# A minibinder against a bacterial acyl-CoA thioesterase

The target was an acyl-CoA thioesterase from Oxalobacteraceae, a member of an enzyme family that hydrolyses thioesters of coenzyme A. Its site comprised a glutamine-rich N-terminal segment, a helix with exposed leucines, and a strand of the folded core with its neighbouring side chains.

Target sequence: MSQQQAIRQHESQDNPQQDQHQDPQQTARRQKALQDLQHNLKQVPSQDARPVHVMRQAIRWGDMDAFGHVNNTVYFRYMETARIAFLEQAAGAFDAAGEGPVIVTAYCNFGKQLTYPGEIEVRTFAGPAGRSSFEVTHEIRLVDADGEAGDVHAAGGGKVVWVDYKAEKSVPLPAALKAMLPAAA

Starting binder, 64 residues: MEKTLTLEKGKYLLVLIYDKEEKKAKLFIYRDPDSKDPFFIAIFPVAHLDDGKEVIKKMAKSLD

Computed backbone of the complex, before any changes:
């Protein structure tokens, strides 16, 4: 069952002046980003990894859309809340006037729906430190009536980069944070 | 300045929305064109629309 694929393009504004420059370093970054997306599309939870952070969050009535389940975009907020909690624990408070994290990629694989009322447990996992960045992943699990976290309802993650917010430039990861990340393989 | 790319692979529908000013893309993958919600969403930097075209093609190949 082979089907020829066609890309259809829809534009809200036509601007043909885009200048494309083939910088080898930018080409390598684009290829790695694509490989990360392909890998994460088929993401399978790791049973051997230990989370760097675990937190529980209430599902709020306002998280649901008109169709009676948590809107998919809200899952990113659940993961962001957990990620920030981990980063504040590891590196201390940060604000927009100084240095801190940004997430440069974000993704989520949605498995099971969530509904209000409920409670979720978000488990955060981290990869090895780069100079200014590291990979983070999250599992979102529904807490059952006995207080146990059940099966994964969604899994997502992204790449965290430490930046100087005012200069808009990457900076090295704080030493305290690097100490909490796993050793490079 | 958003540009939307769509691609169908079997029953899957892939939709990529490119924002030239932010140099970012959002990719939505649906199990079929009638699905209300995507099963996969990604938000990532993309310098040019042509890079977005390559992403949507490569991601479609990863389905199945």
């Amino acid at each position: 069952m082979s089907q020829q694929q066609a890309i259809r393009q829809h534009e809200s504004q036509d601007n043909p002046q885009q200048d494309q420059h083939q910088d080898p370093q930018q080409t390598a970054r684009r290829q790695k980003a694509l490989q990360d997306l392909q890998h994460n599309l088929k993401q399978v939870p790791s049973q051997d990894a230990r989370p760097v952070h675990v937190m529980r969050q209430a599902i709020r009535w306002g998280d649901m859309d008109a169709f009676g389940h948590v809107n998919n975009t809200v899952y990113f907020r659940y993961m962001e809340t957990a990620r920030i909690a981990f980063l504040e624990q590891a590196a201390g408070a940060f604000d927009a006037a100084g240095e801190g994290p940004v997430i440069v990629t974000a993704y989520c694989n949605f498995g099971k729906q969530l509904t209000y009322p409920g409670e979720i447990e978000v488990r955060t996992f981290a990869g090895p430190a780069g100079r200014s960045s590291f990979e983070v992943t999250h599992e979102i699990r529904l807490v059952d009536a006995d207080g146990e976290a059940g099966d994964v309802h969604a899994a997502g993650g992204g790449k965290v980069v430490w930046v100087d917010y005012k200069a808009e430039k990457s900076v090295p990861l704080p030493a305290a944070l690097k100490a909490m990340l796993p050793a490079a393989a | 300045m958003e540009k939307t790319l769509t691609l169908e692979k079997g029953k899957y529908l892939l939709v990529l929305i490119y924002d030239k000013e932010e140099k970012k893309a959002k990719l939505f993958i649906y199990r079929d064109p009638d699905s209300k919600d995507p099963f996969f969403i990604a938000i990532f930097p993309v310098a040019h629309l042509d890079d977005g075209k390559e992403v949507i093609k490569k991601m479609a190949k990863s389905l199945d």

All structures and binding outcomes described here came from computational prediction, and none was measured in the laboratory.

In the starting model, the binder's first strand paired with target R8 and H10, and its fourth strand with target A106, C108 and F110. Its helix lay against target L34, L37 and L41. Each mutant was made from, and compared with, the best design so far, called the incumbent.

## The paired strands and the helix

L7D+P38W+D50E was predicted to be severely damaging. Binder L7 had rested against target Q5 and I7, binder P38 had made a backbone hydrogen bond to target N72, and binder D50 had only grazed target Q20. The mutant could not be placed with confidence, so its contacts were unknown. A charge beside an isoleucine, or a bulky indole replacing a loop proline, could each have been responsible.

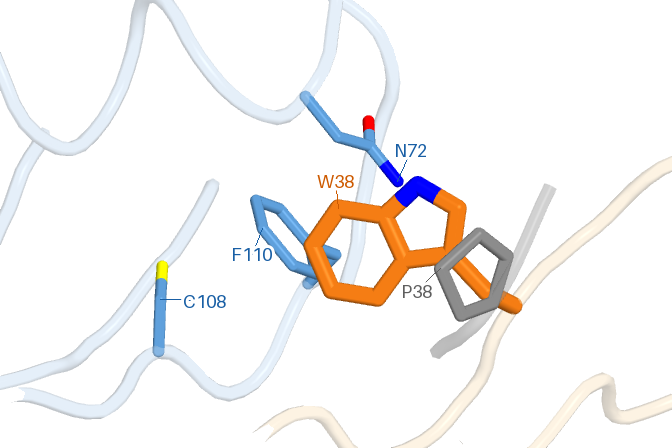
P38W near target N72, C108 and F110, with the mutant laid onto the earlier pose, the old side chain gray, the new one orange and target residues blue. Throughout, dashed lines are the polar contacts of just the one model drawn; only those that persist from model to model count as bonds in the text.

H48P+K58R ranked lower. In the binder's helix, R58 kept the backbone hydrogen bond to target Q38 and added hydrogen bonds to target Q31 and Q38, but gave up the lysine's packing against target L34. Proline at loop position 48 lost faint contacts with target D19 and H21. The binder moved, and its first strand lost contacts with target I7, H10 and E11, which may have outweighed the new bonds.

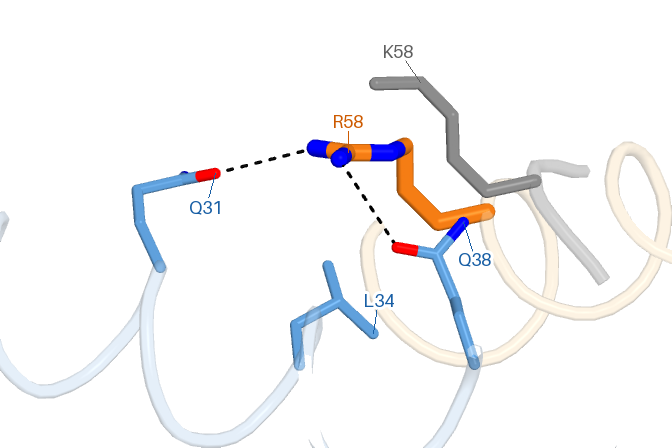
K58R beside target Q31, L34 and Q38.

M1G+K3V also ranked worse. Binder M1 had leaned on target Q13, which glycine merely brushed. In the first strand, V3 touched target Q9 as well as E11, and the binder's position changed. Valine suits a strand but cannot complement a glutamate's charge as lysine can, although the two mutations were not separated here.

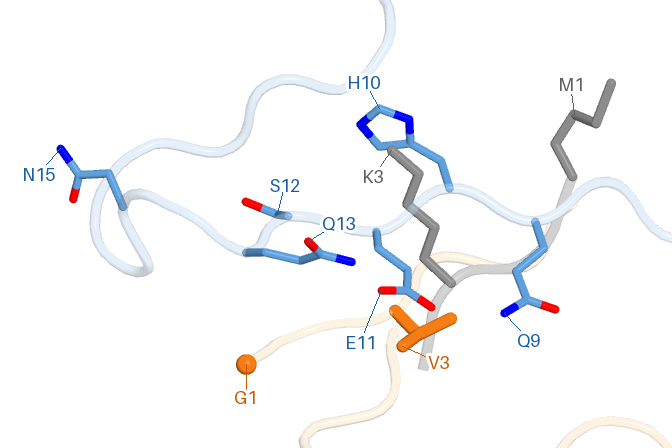
K3V and M1G along target Q9, H10, E11, S12 and Q13.

M1G+I17T+S62A was predicted to be beneficial and became the incumbent. Near the end of the binder's helix, A62 nestled against target Q38, replacing the serine's backbone hydrogen bond to target K42. Alanine favours helices, which may have helped. Binder position 17, in the second strand, had no lasting target contact as either residue. G1 had none either, and binder K3 lost its packing with target E11, so neither terminal contact was indispensable.

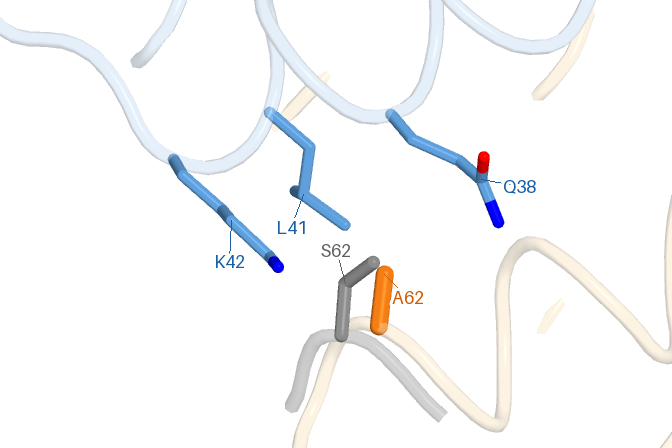
S62A beside target Q38, L41 and K42.

## The fourth strand

I43E was predicted to be deleterious. The backbone hydrogen bond from binder position 43 to target A106 persisted, so the contacts did not explain the result. Glutamate is a poorer strand former than isoleucine and is costly to bury, and either property could have mattered.

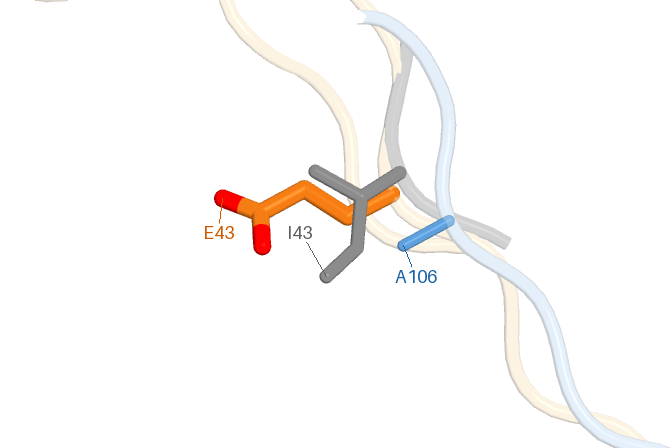
I43E opposite target A106.

F39I+V55A ranked higher and was carried forward. Binder I39 kept the backbone pairing with target F110 but lost the phenylalanine's contact with target L41. In the helix, position 55 touched target L34 only lightly before and after. Nearby, binder P38 gained packing against target N72, and binder F44 against target T105. A β-branched residue in the strand and an alanine in the helix each suited the local structure, though neither could be credited alone.

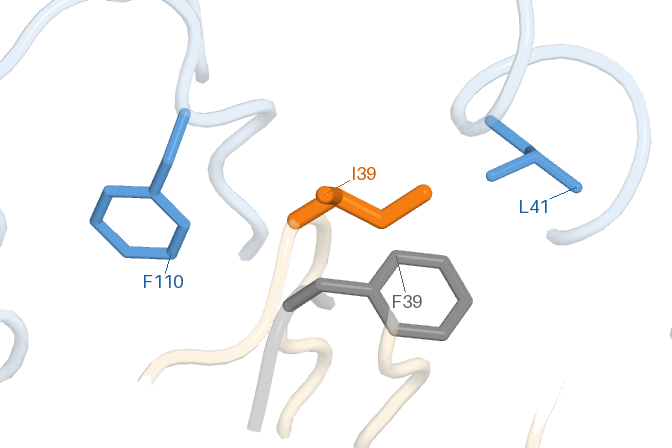
F39I with target L41 and F110.

F40A was predicted to destabilize the complex greatly. The ring of binder F40 had lain among target N40, L41, Y107, C108 and N109, bridging the target's helix and core strand. Alanine reached only N109. The binder shifted, gaining first-strand contacts but losing others with target R30, L41 and V104. This single mutation suggested that the ring filled a space on which the wider interface depended.

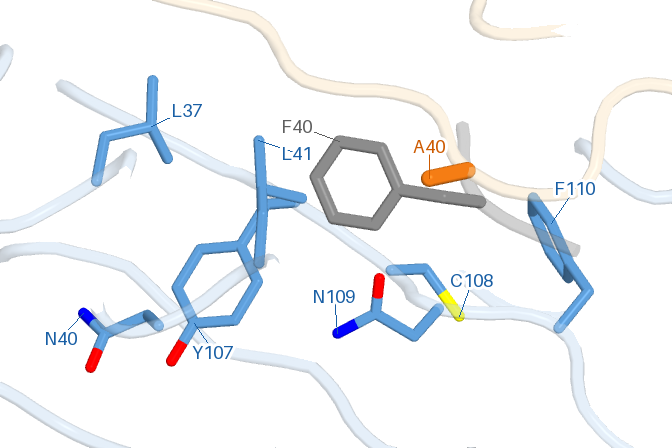
F40A among target L37, N40, L41, Y107, C108, N109 and F110.

F40W+I41Q ranked far worse. Binder W40 retained the phenylalanine's partners except target N40. Q41 kept the isoleucine's contacts with target F76 and F110 and its pairing with target C108, and added a hydrogen bond to target N72. The binder was displaced, gaining some packing along this strand while its M59 left target L34. The indole may have been too large, or the polar amide ill suited to aromatic neighbours.

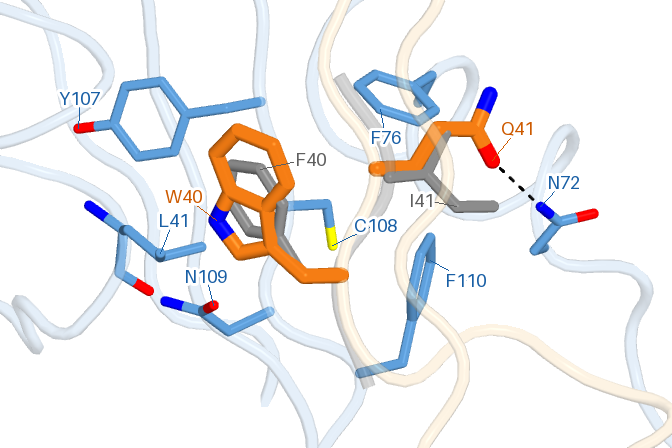
F40W and I41Q with target L41, N72, F76, Y107, C108, N109 and F110.

## The periphery and the first strand

K23Q was predicted to be advantageous and became the incumbent. In the binder's third strand, K23 had made no consistent target contact, and glutamine only skimmed target R30. The complex resettled: binder K3 regained target E11, and binder A42 met target L37 and Y107, while fourth-strand contacts with target N40, V104 and T105 lapsed. Removing a positive charge near an arginine may have eased repulsion, but the direct contact was too slight to establish a cause.

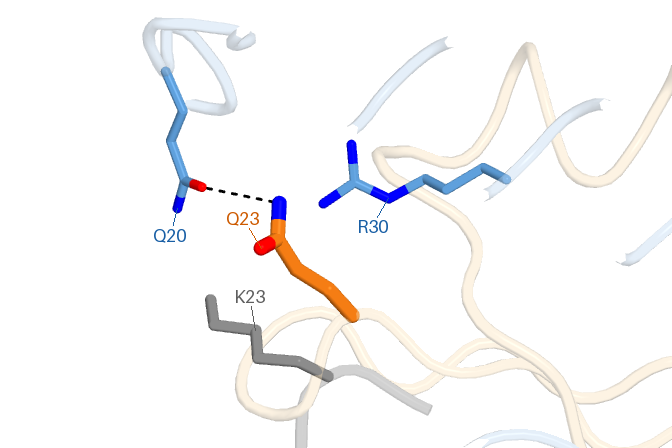
K23Q near target Q20 and R30, with the old binder laid onto the new pose.

K3V+L49V was predicted to be strongly deleterious. Binder K3 by now formed a salt bridge with target E11. Valine touched target Q9 and E11 but could not replace that ion pair. Position 49, in the binder's helix, was marginal to the interface as either residue, so any cost there may have come from valine's poor fit to a helix.

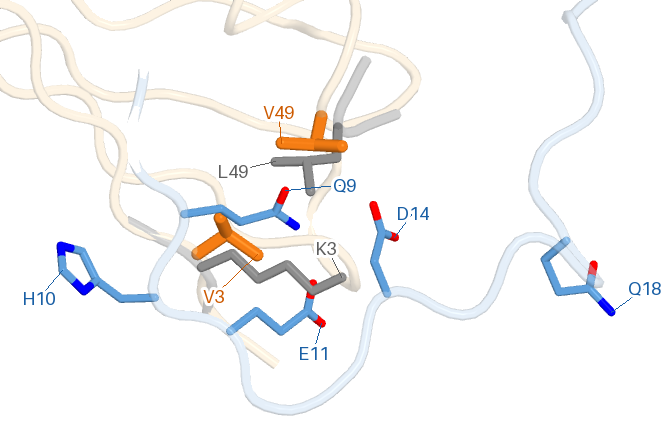
K3V and L49V with target Q9, H10, E11, D14 and Q18.

Y12K+Y18F+L49V ranked much lower. In the binder's second strand, Y12 had grazed target K42 and Y18 had made no stable contact. None of the new side chains engaged the target consistently, and the binder docked differently. Lost contacts explained little, so a disturbance of the binder's own fold was one possibility.

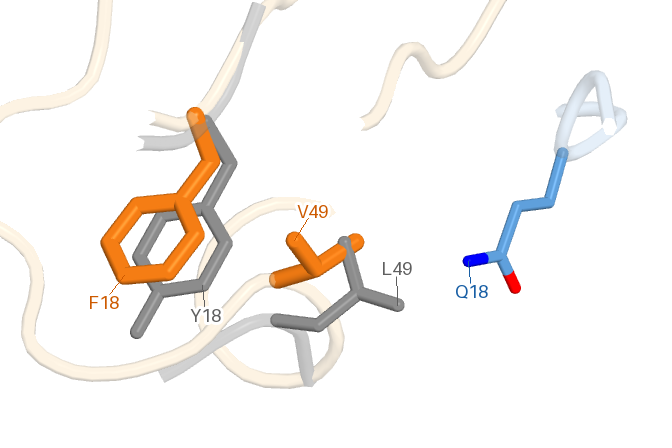
L49V and Y18F with target Q18, the old binder laid onto the new pose.

K3V+I39F+A47Q ranked worse. The salt bridge to target E11 disappeared again, although binder E8 formed one with target R8. Restored F39 recovered its contact with target L41, while binder P38 lost target N72, mirroring the earlier exchange. In a binder loop, Q47 hydrogen-bonded to target R30 but lost the alanine's contact with target Q22, and binder P45 left R30. The new polar bonds apparently did not repay these losses.

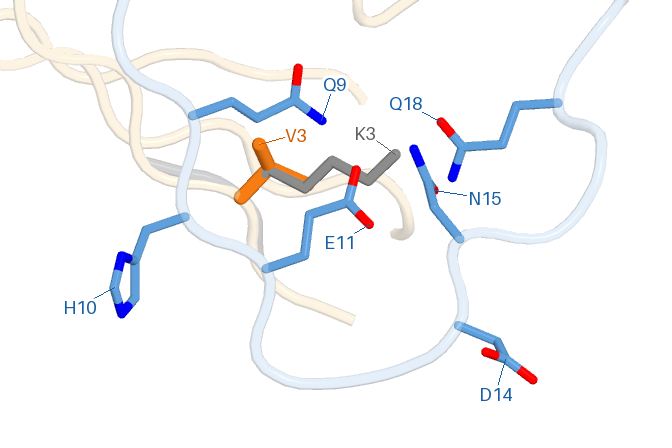
K3V with target Q9, H10, E11, D14, N15 and Q18.

## The strands and their adjoining loops

I41T+A47G was predicted to be highly damaging. Binder T41 still touched target F76 and F110 and paired with target C108, but no longer reached target N72. G47 lost the alanine's packing against target Q22 and R30. The binder moved, with further losses at target E11 and L34. Like glutamine before it, threonine put a polar group beside aromatic rings, a plausible cost that neither mutant isolated.

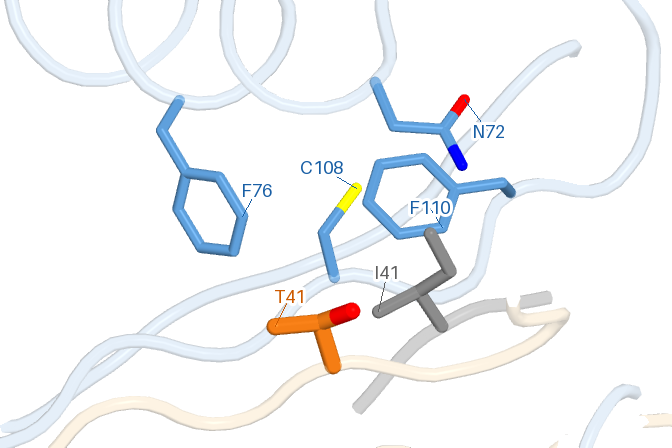
I41T with target N72, F76, C108 and F110.

E8Q+A42R was predicted to destabilize the complex markedly. Binder position 8, in the first strand, lost only a fleeting contact with target Q5. In the fourth strand, A42 had fitted against target L37 and Y107, whereas arginine lay against T105 and Y107. The binder shifted and formed contacts elsewhere, but its F44 left target L37 and its I29 left target L41. The long, charged side chain probably crowded this largely nonpolar junction.

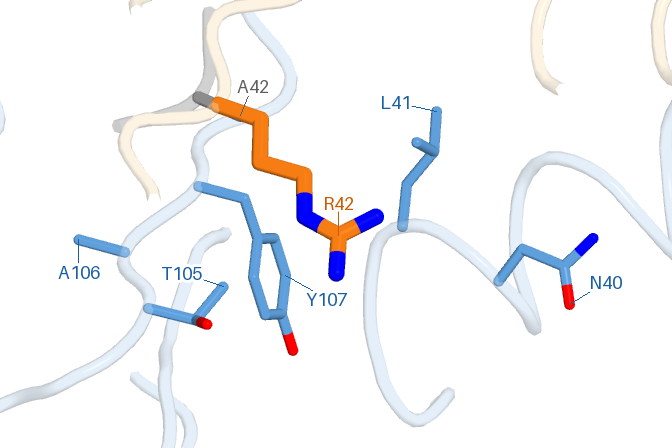
A42R with target N40, L41, T105, A106 and Y107, the old binder laid onto the new pose.

T4L+D37N ranked far lower. Binder L4 lost the backbone hydrogen bond that threonine had made with target H10, perhaps because leucine favours a strand less. Binder N37 removed a like-charge approach to target D65 and just brushed target Q113. The binder was repositioned, gaining contact with target V104 but losing packing against target E11, R30 and F67. Any relief of repulsion was evidently insufficient.

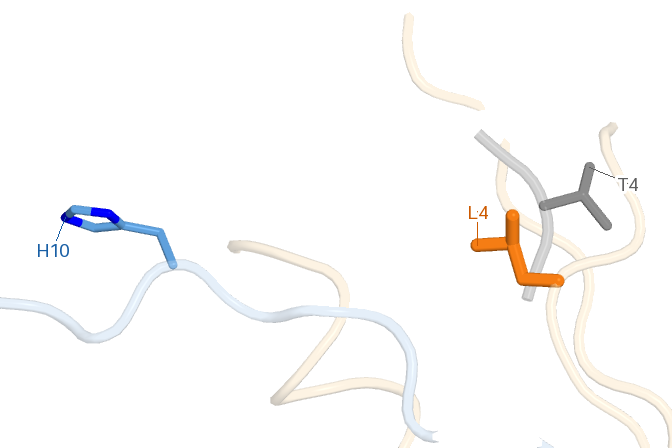
T4L opposite target H10.

## The complete interface

The best design was the K23Q mutant, which also carried M1G, I17T, F39I, V55A and S62A. It ranked far better than the starting binder, and its interface was predicted with confidence.

Final binder: GEKTLTLEKGKYLLVLTYDKEEQKAKLFIYRDPDSKDPIFIAIFPVAHLDDGKEAIKKMAKALD

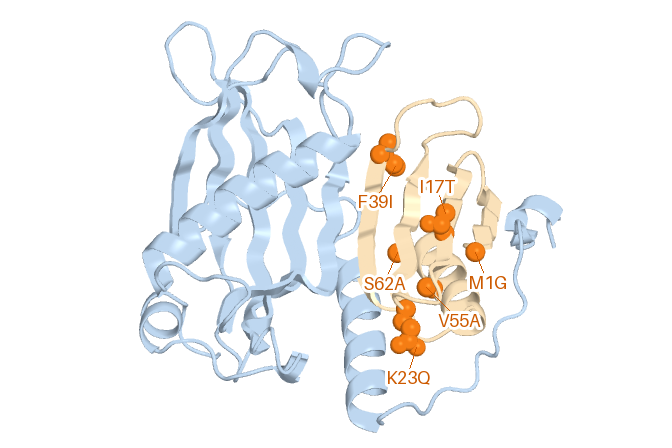
The final complex, with the target pale blue, the binder pale orange and side chains that differ from the start as orange spheres.

The predictions favoured a binder that paired with both target strands. Along target A106 to F110, the clearest preferences, each shown by a single mutation, were for phenylalanine over alanine at binder position 40 and isoleucine over glutamate at 43. Combined mutations also pointed to isoleucine at 39 and 41 and a small residue at 42. Along the target's N-terminal strand, they supported binder K3 opposite target E11, T4 paired with target H10, and nonpolar L5 and L7 against target I7.

The target's helix was best matched by a largely nonpolar face, including binder A55, M59, A62 and L63. Near target R30, the models preferred neutral glutamine to lysine at binder position 23, and the best design kept alanine at 47. The changes to avoid, by these predictions, were polar or charged side chains at binder positions 41 to 43, a resized ring at 40, valine at 3 or 49, and extra hydrogen bonds gained at the expense of packing or strand pairing.